Scientist: The target is Gp52, with this sequence: MSVITDRFEAVDESGNKYNVVVRQDVIDTSTFAEQSSELSLKEYRLSNGEPLNRVSENVFRLVRSGVEITRI

The starting nanobody, numbered sequentially along its chain, is: QVQLVESGGGSVQAGGSLRLSCVASGDTFRINLLGWFRQAPGKEREGVAALRTSDGSTYYADSVKGRFTVSLDNAKNTVYLQMNSLKPEDTALYYCAAMARALGDSDPRIYDGYWGQGTQVTVSA

The predicted pose of the binder on its target:
Amino acid sequence: MSVITDRFEAVDESGNKYNVVVRQDVIDTSTFAEQSSELSLKEYRLSNGEPLNRVSENVFRLVRSGVEITRI
Amino acid sequence: QVQLVESGGGSVQAGGSLRLSCVASGDTFRINLLGWFRQAPGKEREGVAALRTSDGSTYYADSVKGRFTVSLDNAKNTVYLQMNSLKPEDTALYYCAAMARALGDSDPRIYDGYWGQGTQVTVSA
């Protein structure tokens, strides 16, 4: 089950502001390996639930529109 | 840097087949897991099938075993989901997803999730 671990504001090139939520989940990979291994998966979403893909350390892309936003 | 584009969704009658495709581009060498999730209205997103890129190991949800096959074409950086014997309960928005090592983190256990826009699969009785 994922939990919110961070929130931050971001801005696009037109100056529109966005609220970003970071969710993290611990993934049990024991079915992929002989010994249990836990991985932490980060997901980035707007507060309205719209998914983001991370482009660089501080830049994210809205999956639906392709607009890039930068963490303030 | 990792982009995923799905195609192949649509409407079929129960018992039918569909093949979903997902083209991965950008820093594809960072991808450790590549696969498919789905989400039906009012339900939590669930993993459907995945493939580990290092050795080709596959994973399937119990609800799709024997009916769905995930495969990877390395030359095209494309993952497929062949869906056979479709049932109305397979109706959902299907997302291509990847796990790639997180940018800017030194901890090797932290991964960023990458998502496509989703492709709708509708199975009617």

All structures and binding changes here are computational predictions, not experimental observations.

The first variant is Y114D. The binder's Y114, in CDR3, lies against target N53 and R54 and hydrogen-bonds to the R54 backbone. How would you characterise the effect on binding?

Colleague: Very unfavourable: predicted binding suffers greatly, and the variant cannot be placed reliably on the target. Aspartate might seem a match for arginine, but it probably cannot replace the ring's broad contact.

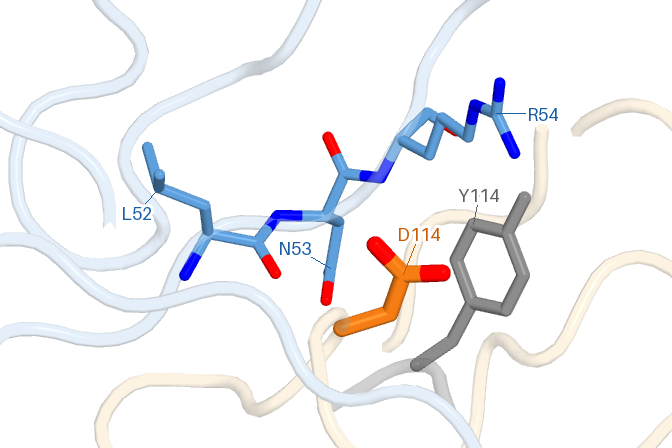
Y114D laid onto the parent's pose near target L52, N53 and R54, with the old side chain gray, the new one orange and target residues blue. Only one of the repeated predictions is pictured each time, with dashes for its possible hydrogen bonds; the description keeps to bonds found in a majority of the models.

Scientist: In CDR3, R109 makes a backbone hydrogen bond with target S40, while D112 hydrogen-bonds to target Y44 and forms a salt bridge with R54. Does R109H/D112Q make a better binder?

Colleague: No, a worse one is predicted, with an uncertain binding position. Losing the charge at 112 could matter, but this pair cannot separate the two swaps.

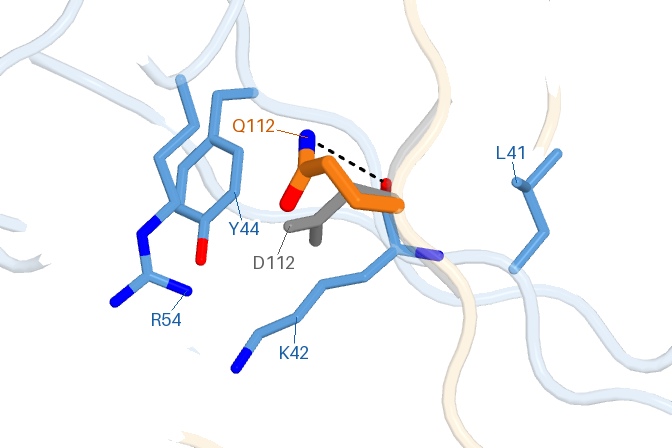
D112Q with target L41, K42, Y44 and R54.

Scientist: L33 in CDR1 touches target F32, and I110 in CDR3 touches target K42. What happens to binding with L33W/I110V?

Colleague: It likely stays put, so the parent sequence remains. Valine still meets K42. Tryptophan trades F32 for target T29 and L39, while binder M99 loses L39, so gains and losses may cancel.

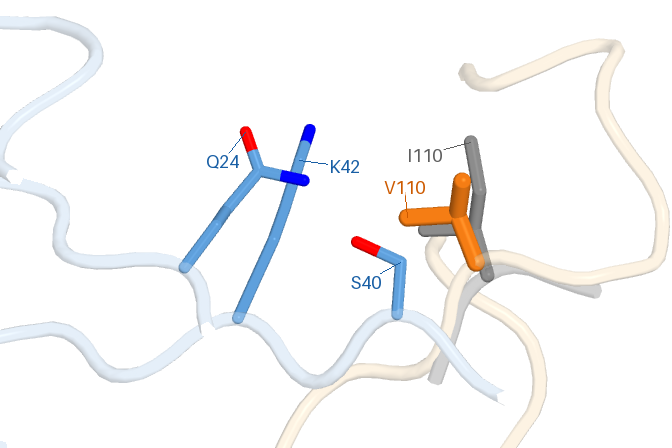
I110V with target Q24, S40 and K42.

Scientist: R52 and Y59 in CDR2 both rest against target F32. How does R52I/Y59F affect binding?

Colleague: Unfavourably: modelled binding suffers, and no dependable pose emerges. Both replacements are more hydrophobic, which apparently isn't enough beside that phenylalanine. Either could be responsible.

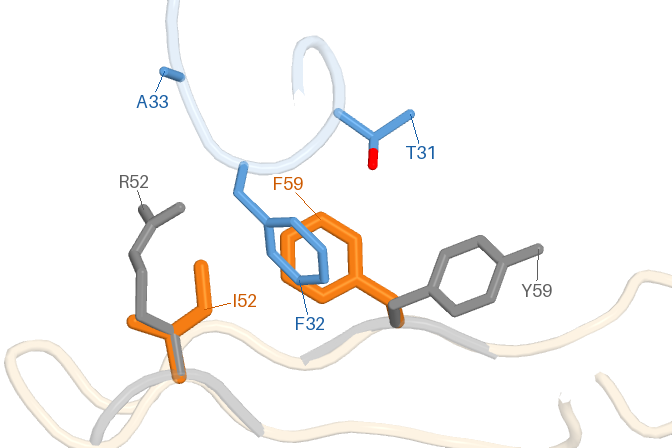
R52I/Y59F laid onto the parent's pose near target T31, F32 and A33.

Scientist: G113 in CDR3 hydrogen-bonds to target K42, backbone to backbone. Is G113F an improvement?

Colleague: No, it is predicted to bind worse, and its placement is unclear. A rigid, nonpolar ring may sit poorly beside this largely charged stretch of the target.

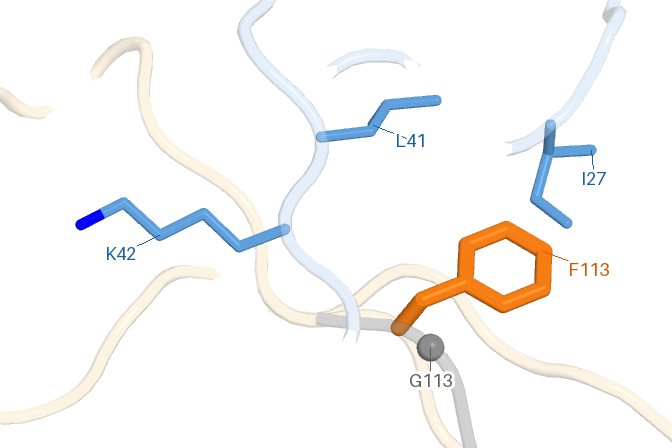
G113F with target I27, L41 and K42.

Scientist: What happens with D112Q alone, changing the partner of target Y44 and R54?

Colleague: Binding likely goes down, without a trustworthy pose. So this swap does harm even without R109H. Glutamine can hydrogen-bond, but it is longer and neutral, which suggests that aspartate's charge or fit against R54 matters.

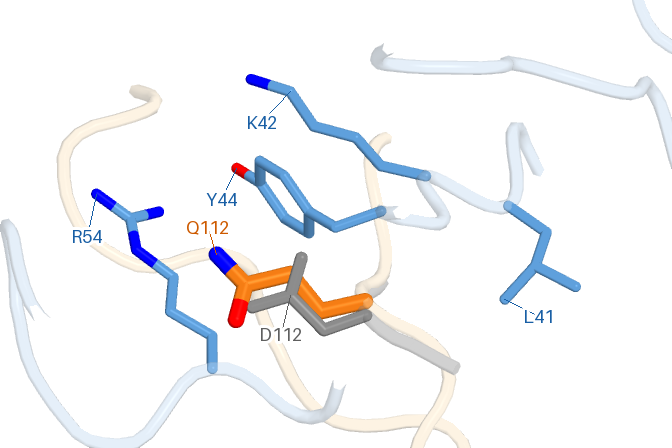
D112Q with target L41, K42, Y44 and R54.

Scientist: G113I/Y114G changes both the backbone partner of target K42 and the ring against target N53 and R54. What is the effect?

Colleague: Unfavourable: computed binding weakens, and the complex is poorly defined. Removing the ring is a plausible cause, given Y114D, though the branched isoleucine could also interfere.

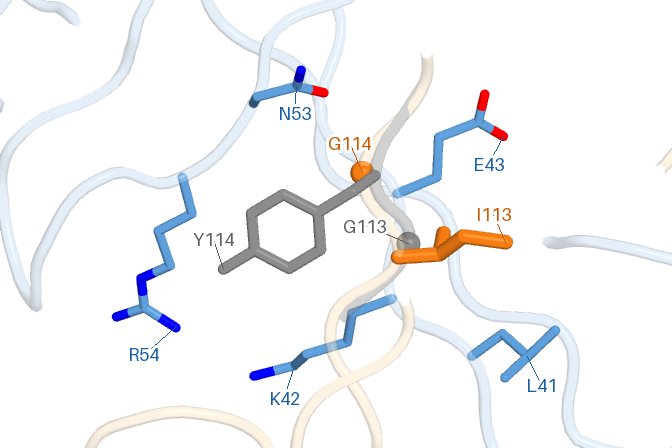
G113I/Y114G with target L41, K42, E43, N53 and R54.

Scientist: Does D112G, removing the side chain that meets target Y44 and R54, make a better binder?

Colleague: No, the prediction is a worse one, again with no settled position. A longer neutral residue and the smallest one both fall short, so the carboxylate itself probably counts.

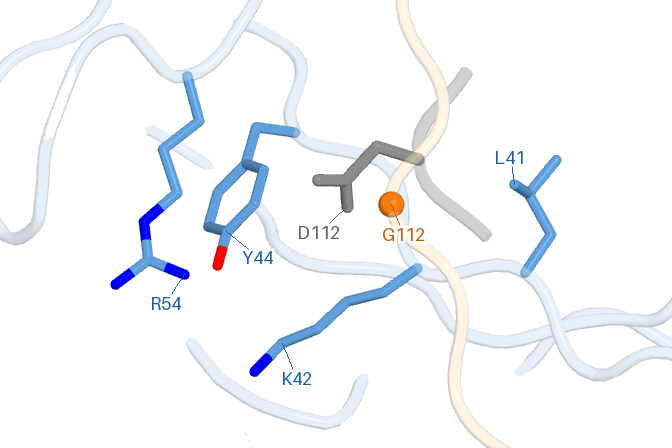
D112G with target L41, K42, Y44 and R54.

Scientist: Y111 in CDR3 leans on target L39, and its backbone pairs with target S40 and K42. What happens with Y111E?

Colleague: Binding likely drops, and the pose is in doubt. Glutamate could make the same backbone bonds, but a charge is a poor neighbour for leucine. The ring may help hold that pairing in place.

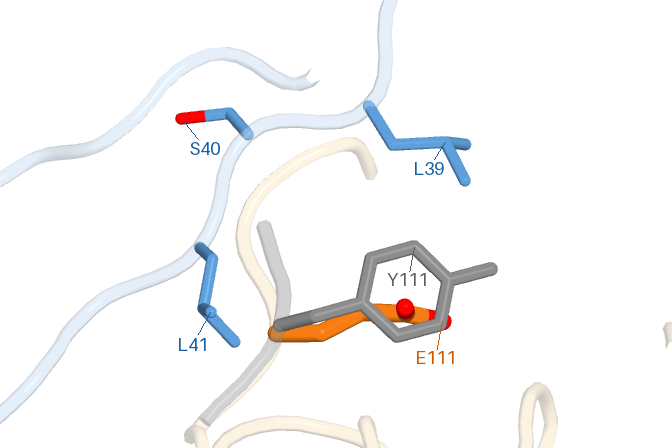
Y111E with target L39, S40 and L41.

Scientist: The parent sequence is still the original. Its L103, in CDR3, touches target R54 and S56 and hydrogen-bonds to R54 through its own backbone; I110 touches target K42. How would you characterise L103I/I110V?

Colleague: Favourable: predicted binding improves, and this becomes the parent sequence. Both positions keep their contacts, and I103 also reaches target E57. Elsewhere, binder R52 gains a salt bridge with target E34, and binder Y59 meets target T31. Different branching may seat the loop better, but neither swap is tested alone.

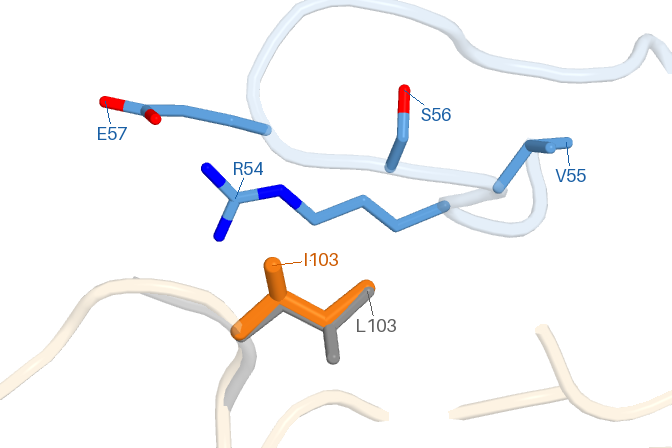
L103I with target R54, V55, S56 and E57.

Scientist: G113 offers only its backbone to target K42. Does G113R make this a better binder?

Colleague: Yes, in the prediction it does, and it is carried forward. Arginine keeps the backbone bond, lies along target L41 and E43, and forms a salt bridge with E43, although binder R52 loses target E34. Unlike phenylalanine, it offers a flexible stem with a positive tip, which seems to suit a leucine beside a glutamate.

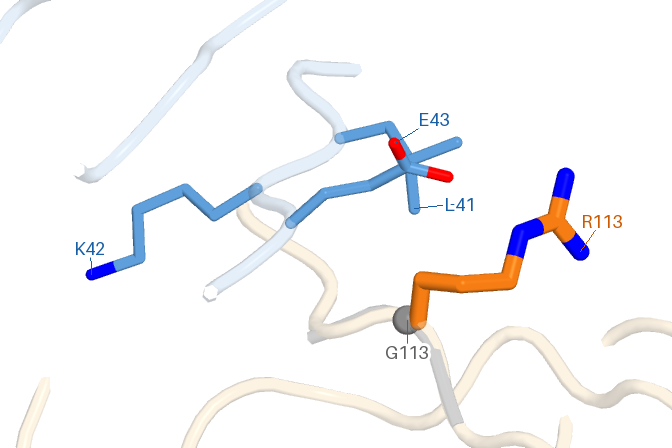
G113R with target L41, K42 and E43.

Scientist: With R113 now against target L41 and E43, what happens in R113S?

Colleague: Binding likely goes down, so arginine stays. Serine still touches L41 and bonds to the K42 backbone, but no longer reaches E43. The binder's framework R45 pairs with E43 instead, apparently without making up the loss.

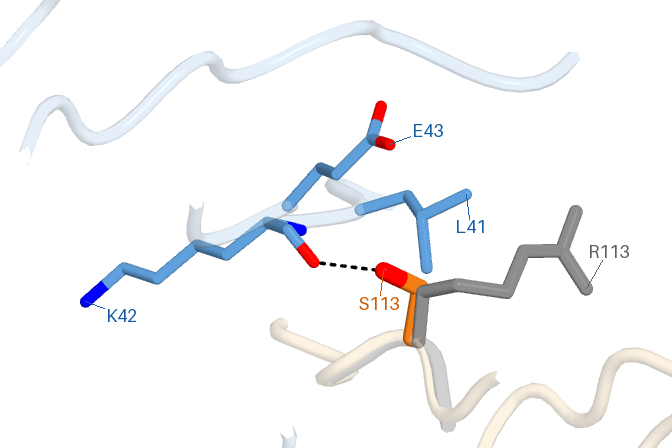
R113S with target L41, K42 and E43.

Scientist: In CDR2, R52 now touches target A33, and S57 has no consistent contact. What is the effect of R52P/S57F?

Colleague: Favourable: modelled binding improves, making this the parent sequence. F57 settles against target T31 and F32, while P52 only grazes F32. Binder W115 gains target P51, and binder D112 loses its bond to target Y44. The new aromatic contact is an appealing explanation, but proline may also help by shaping the loop.

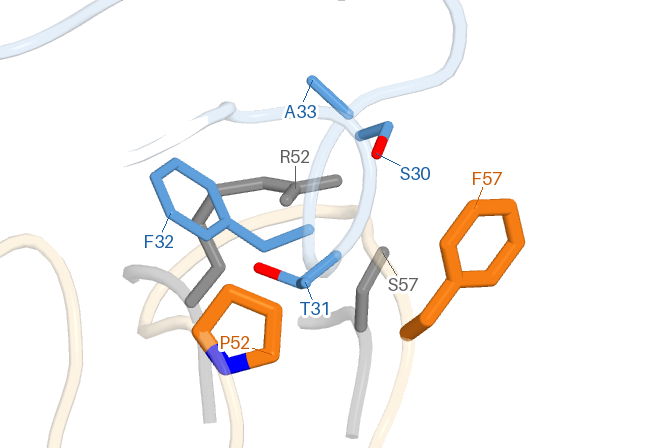
R52P/S57F with target S30, T31, F32 and A33.

Scientist: F57 covers target T31 and F32, and R113 pairs with target E43. Does F57L/R113E bind better?

Colleague: No, far worse by prediction, and the parent sequence stands. L57 hardly reaches its neighbours. E113 keeps target L41 and the backbone bond but puts a negative charge beside E43. Binder D112 regains target Y44, and binder W115 loses target P51. Repulsion and thinner packing could both contribute.

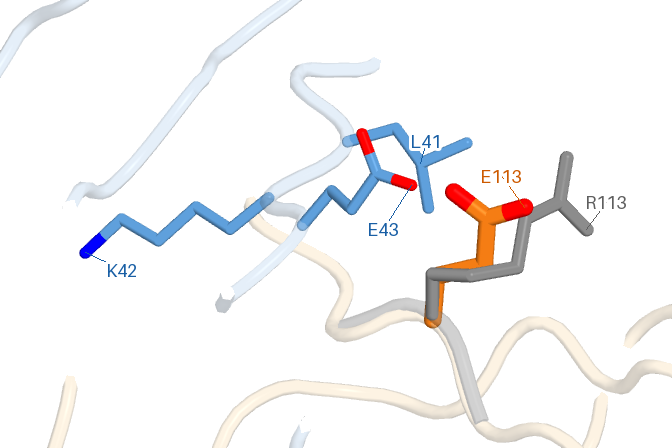
R113E with target L41, K42 and E43.

Scientist: What happens with F57S/I103P? F57 meets target T31 and F32, and I103 meets target R54 and S56.

Colleague: Binding likely falls sharply, so neither swap is kept. S57 makes no lasting contact, while P103 still touches R54 and S56. That points toward the missing ring, though proline also restricts the backbone and lacks an amide hydrogen to donate.

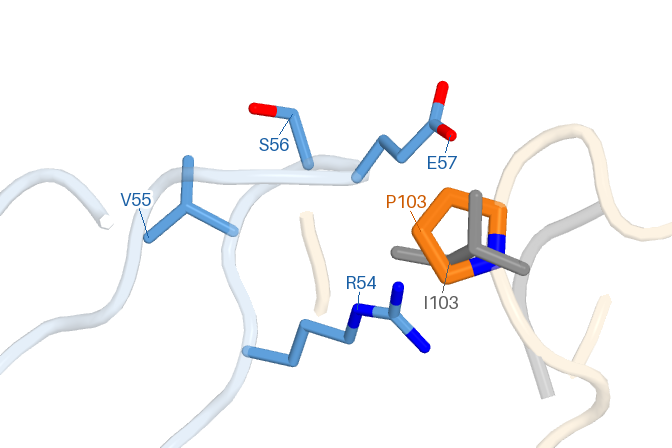
I103P with target R54, V55, S56 and E57.

Scientist: Back in CDR1, L33 touches target F32. How would you characterise L33F?

Colleague: Favourable: computed binding improves, and it joins the parent sequence. The binder's F33 keeps target F32 and adds T29 and L39. Binder Y59 also regains target F32, and binder D112 bonds to target Y44 again. Phenylalanine seems sized to span this patch. Tryptophan gave up F32, although in a different background and alongside another swap.

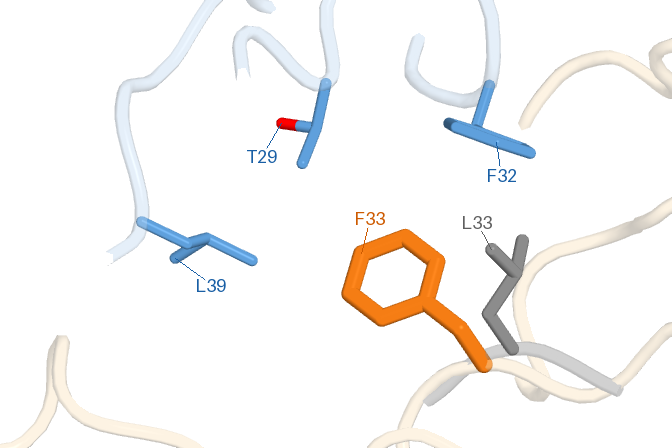
L33F with target T29, F32 and L39.

Scientist: G56 in CDR2 just brushes target F32, while R113 lies along target L41 and bridges to E43. Does G56Y/R113K make a better binder?

Colleague: No, a much worse one is predicted. Y56 finds no stable partner, and binder Y59 loses target F32. K113 keeps L41 and the backbone bond but loses E43, which hydrogen-bonds to binder W115 instead. Positive charge alone may not replace arginine's reach and broad tip, or replacing glycine may distort CDR2; the pair leaves that open.

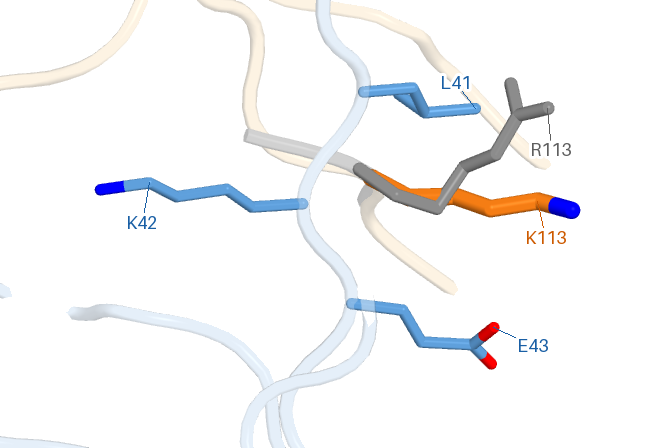
R113K with target L41, K42 and E43.

Scientist: Which design comes out best overall?

Colleague: The one carrying L33F/R52P/S57F/L103I/I110V/G113R. It is predicted to bind far better than the start, with a confidently modelled interface. Its sequence is: QVQLVESGGGSVQAGGSLRLSCVASGDTFRINFLGWFRQAPGKEREGVAALPTSDGFTYYADSVKGRFTVSLDNAKNTVYLQMNSLKPEDTALYYCAAMARAIGDSDPRVYDRYWGQGTQVTVSA

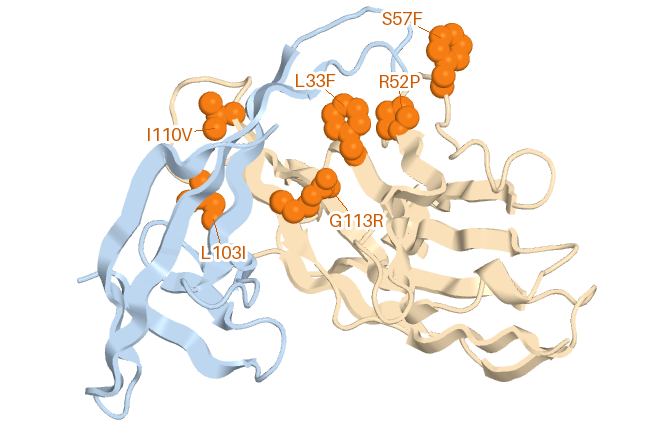
The whole final complex, with the target pale blue, the binder pale orange and side chains that differ from the start as orange spheres.

Scientist: So what does this target want from a binder?

Colleague: The predictions favor a CDR3 that pairs its backbone with the target's strand at S40 and K42, through binder positions 109, 111 and 113. Along it, they favor tyrosine at 111 against target L39, aspartate at 112 for target R54 and Y44, arginine at 113 for target L41 and E43, and tyrosine at 114 against target N53 and R54. Branched hydrophobic residues fit at 103, beside target R54 to E57, and at 110, beside target K42.

They also favor surrounding the target's loop residue F32 with aromatic rings, from binder F33, F57 and Y59, with P52 alongside. Of the retained swaps, only L33F and G113R are supported individually.

The predictions argue against acids in place of the tyrosines at 111 and 114, removing the charge at 112, and phenylalanine or serine instead of arginine at 113. On the less certain evidence of paired swaps, they also discourage shrinking 57, enlarging 56, proline at 103, and glutamate or lysine at 113.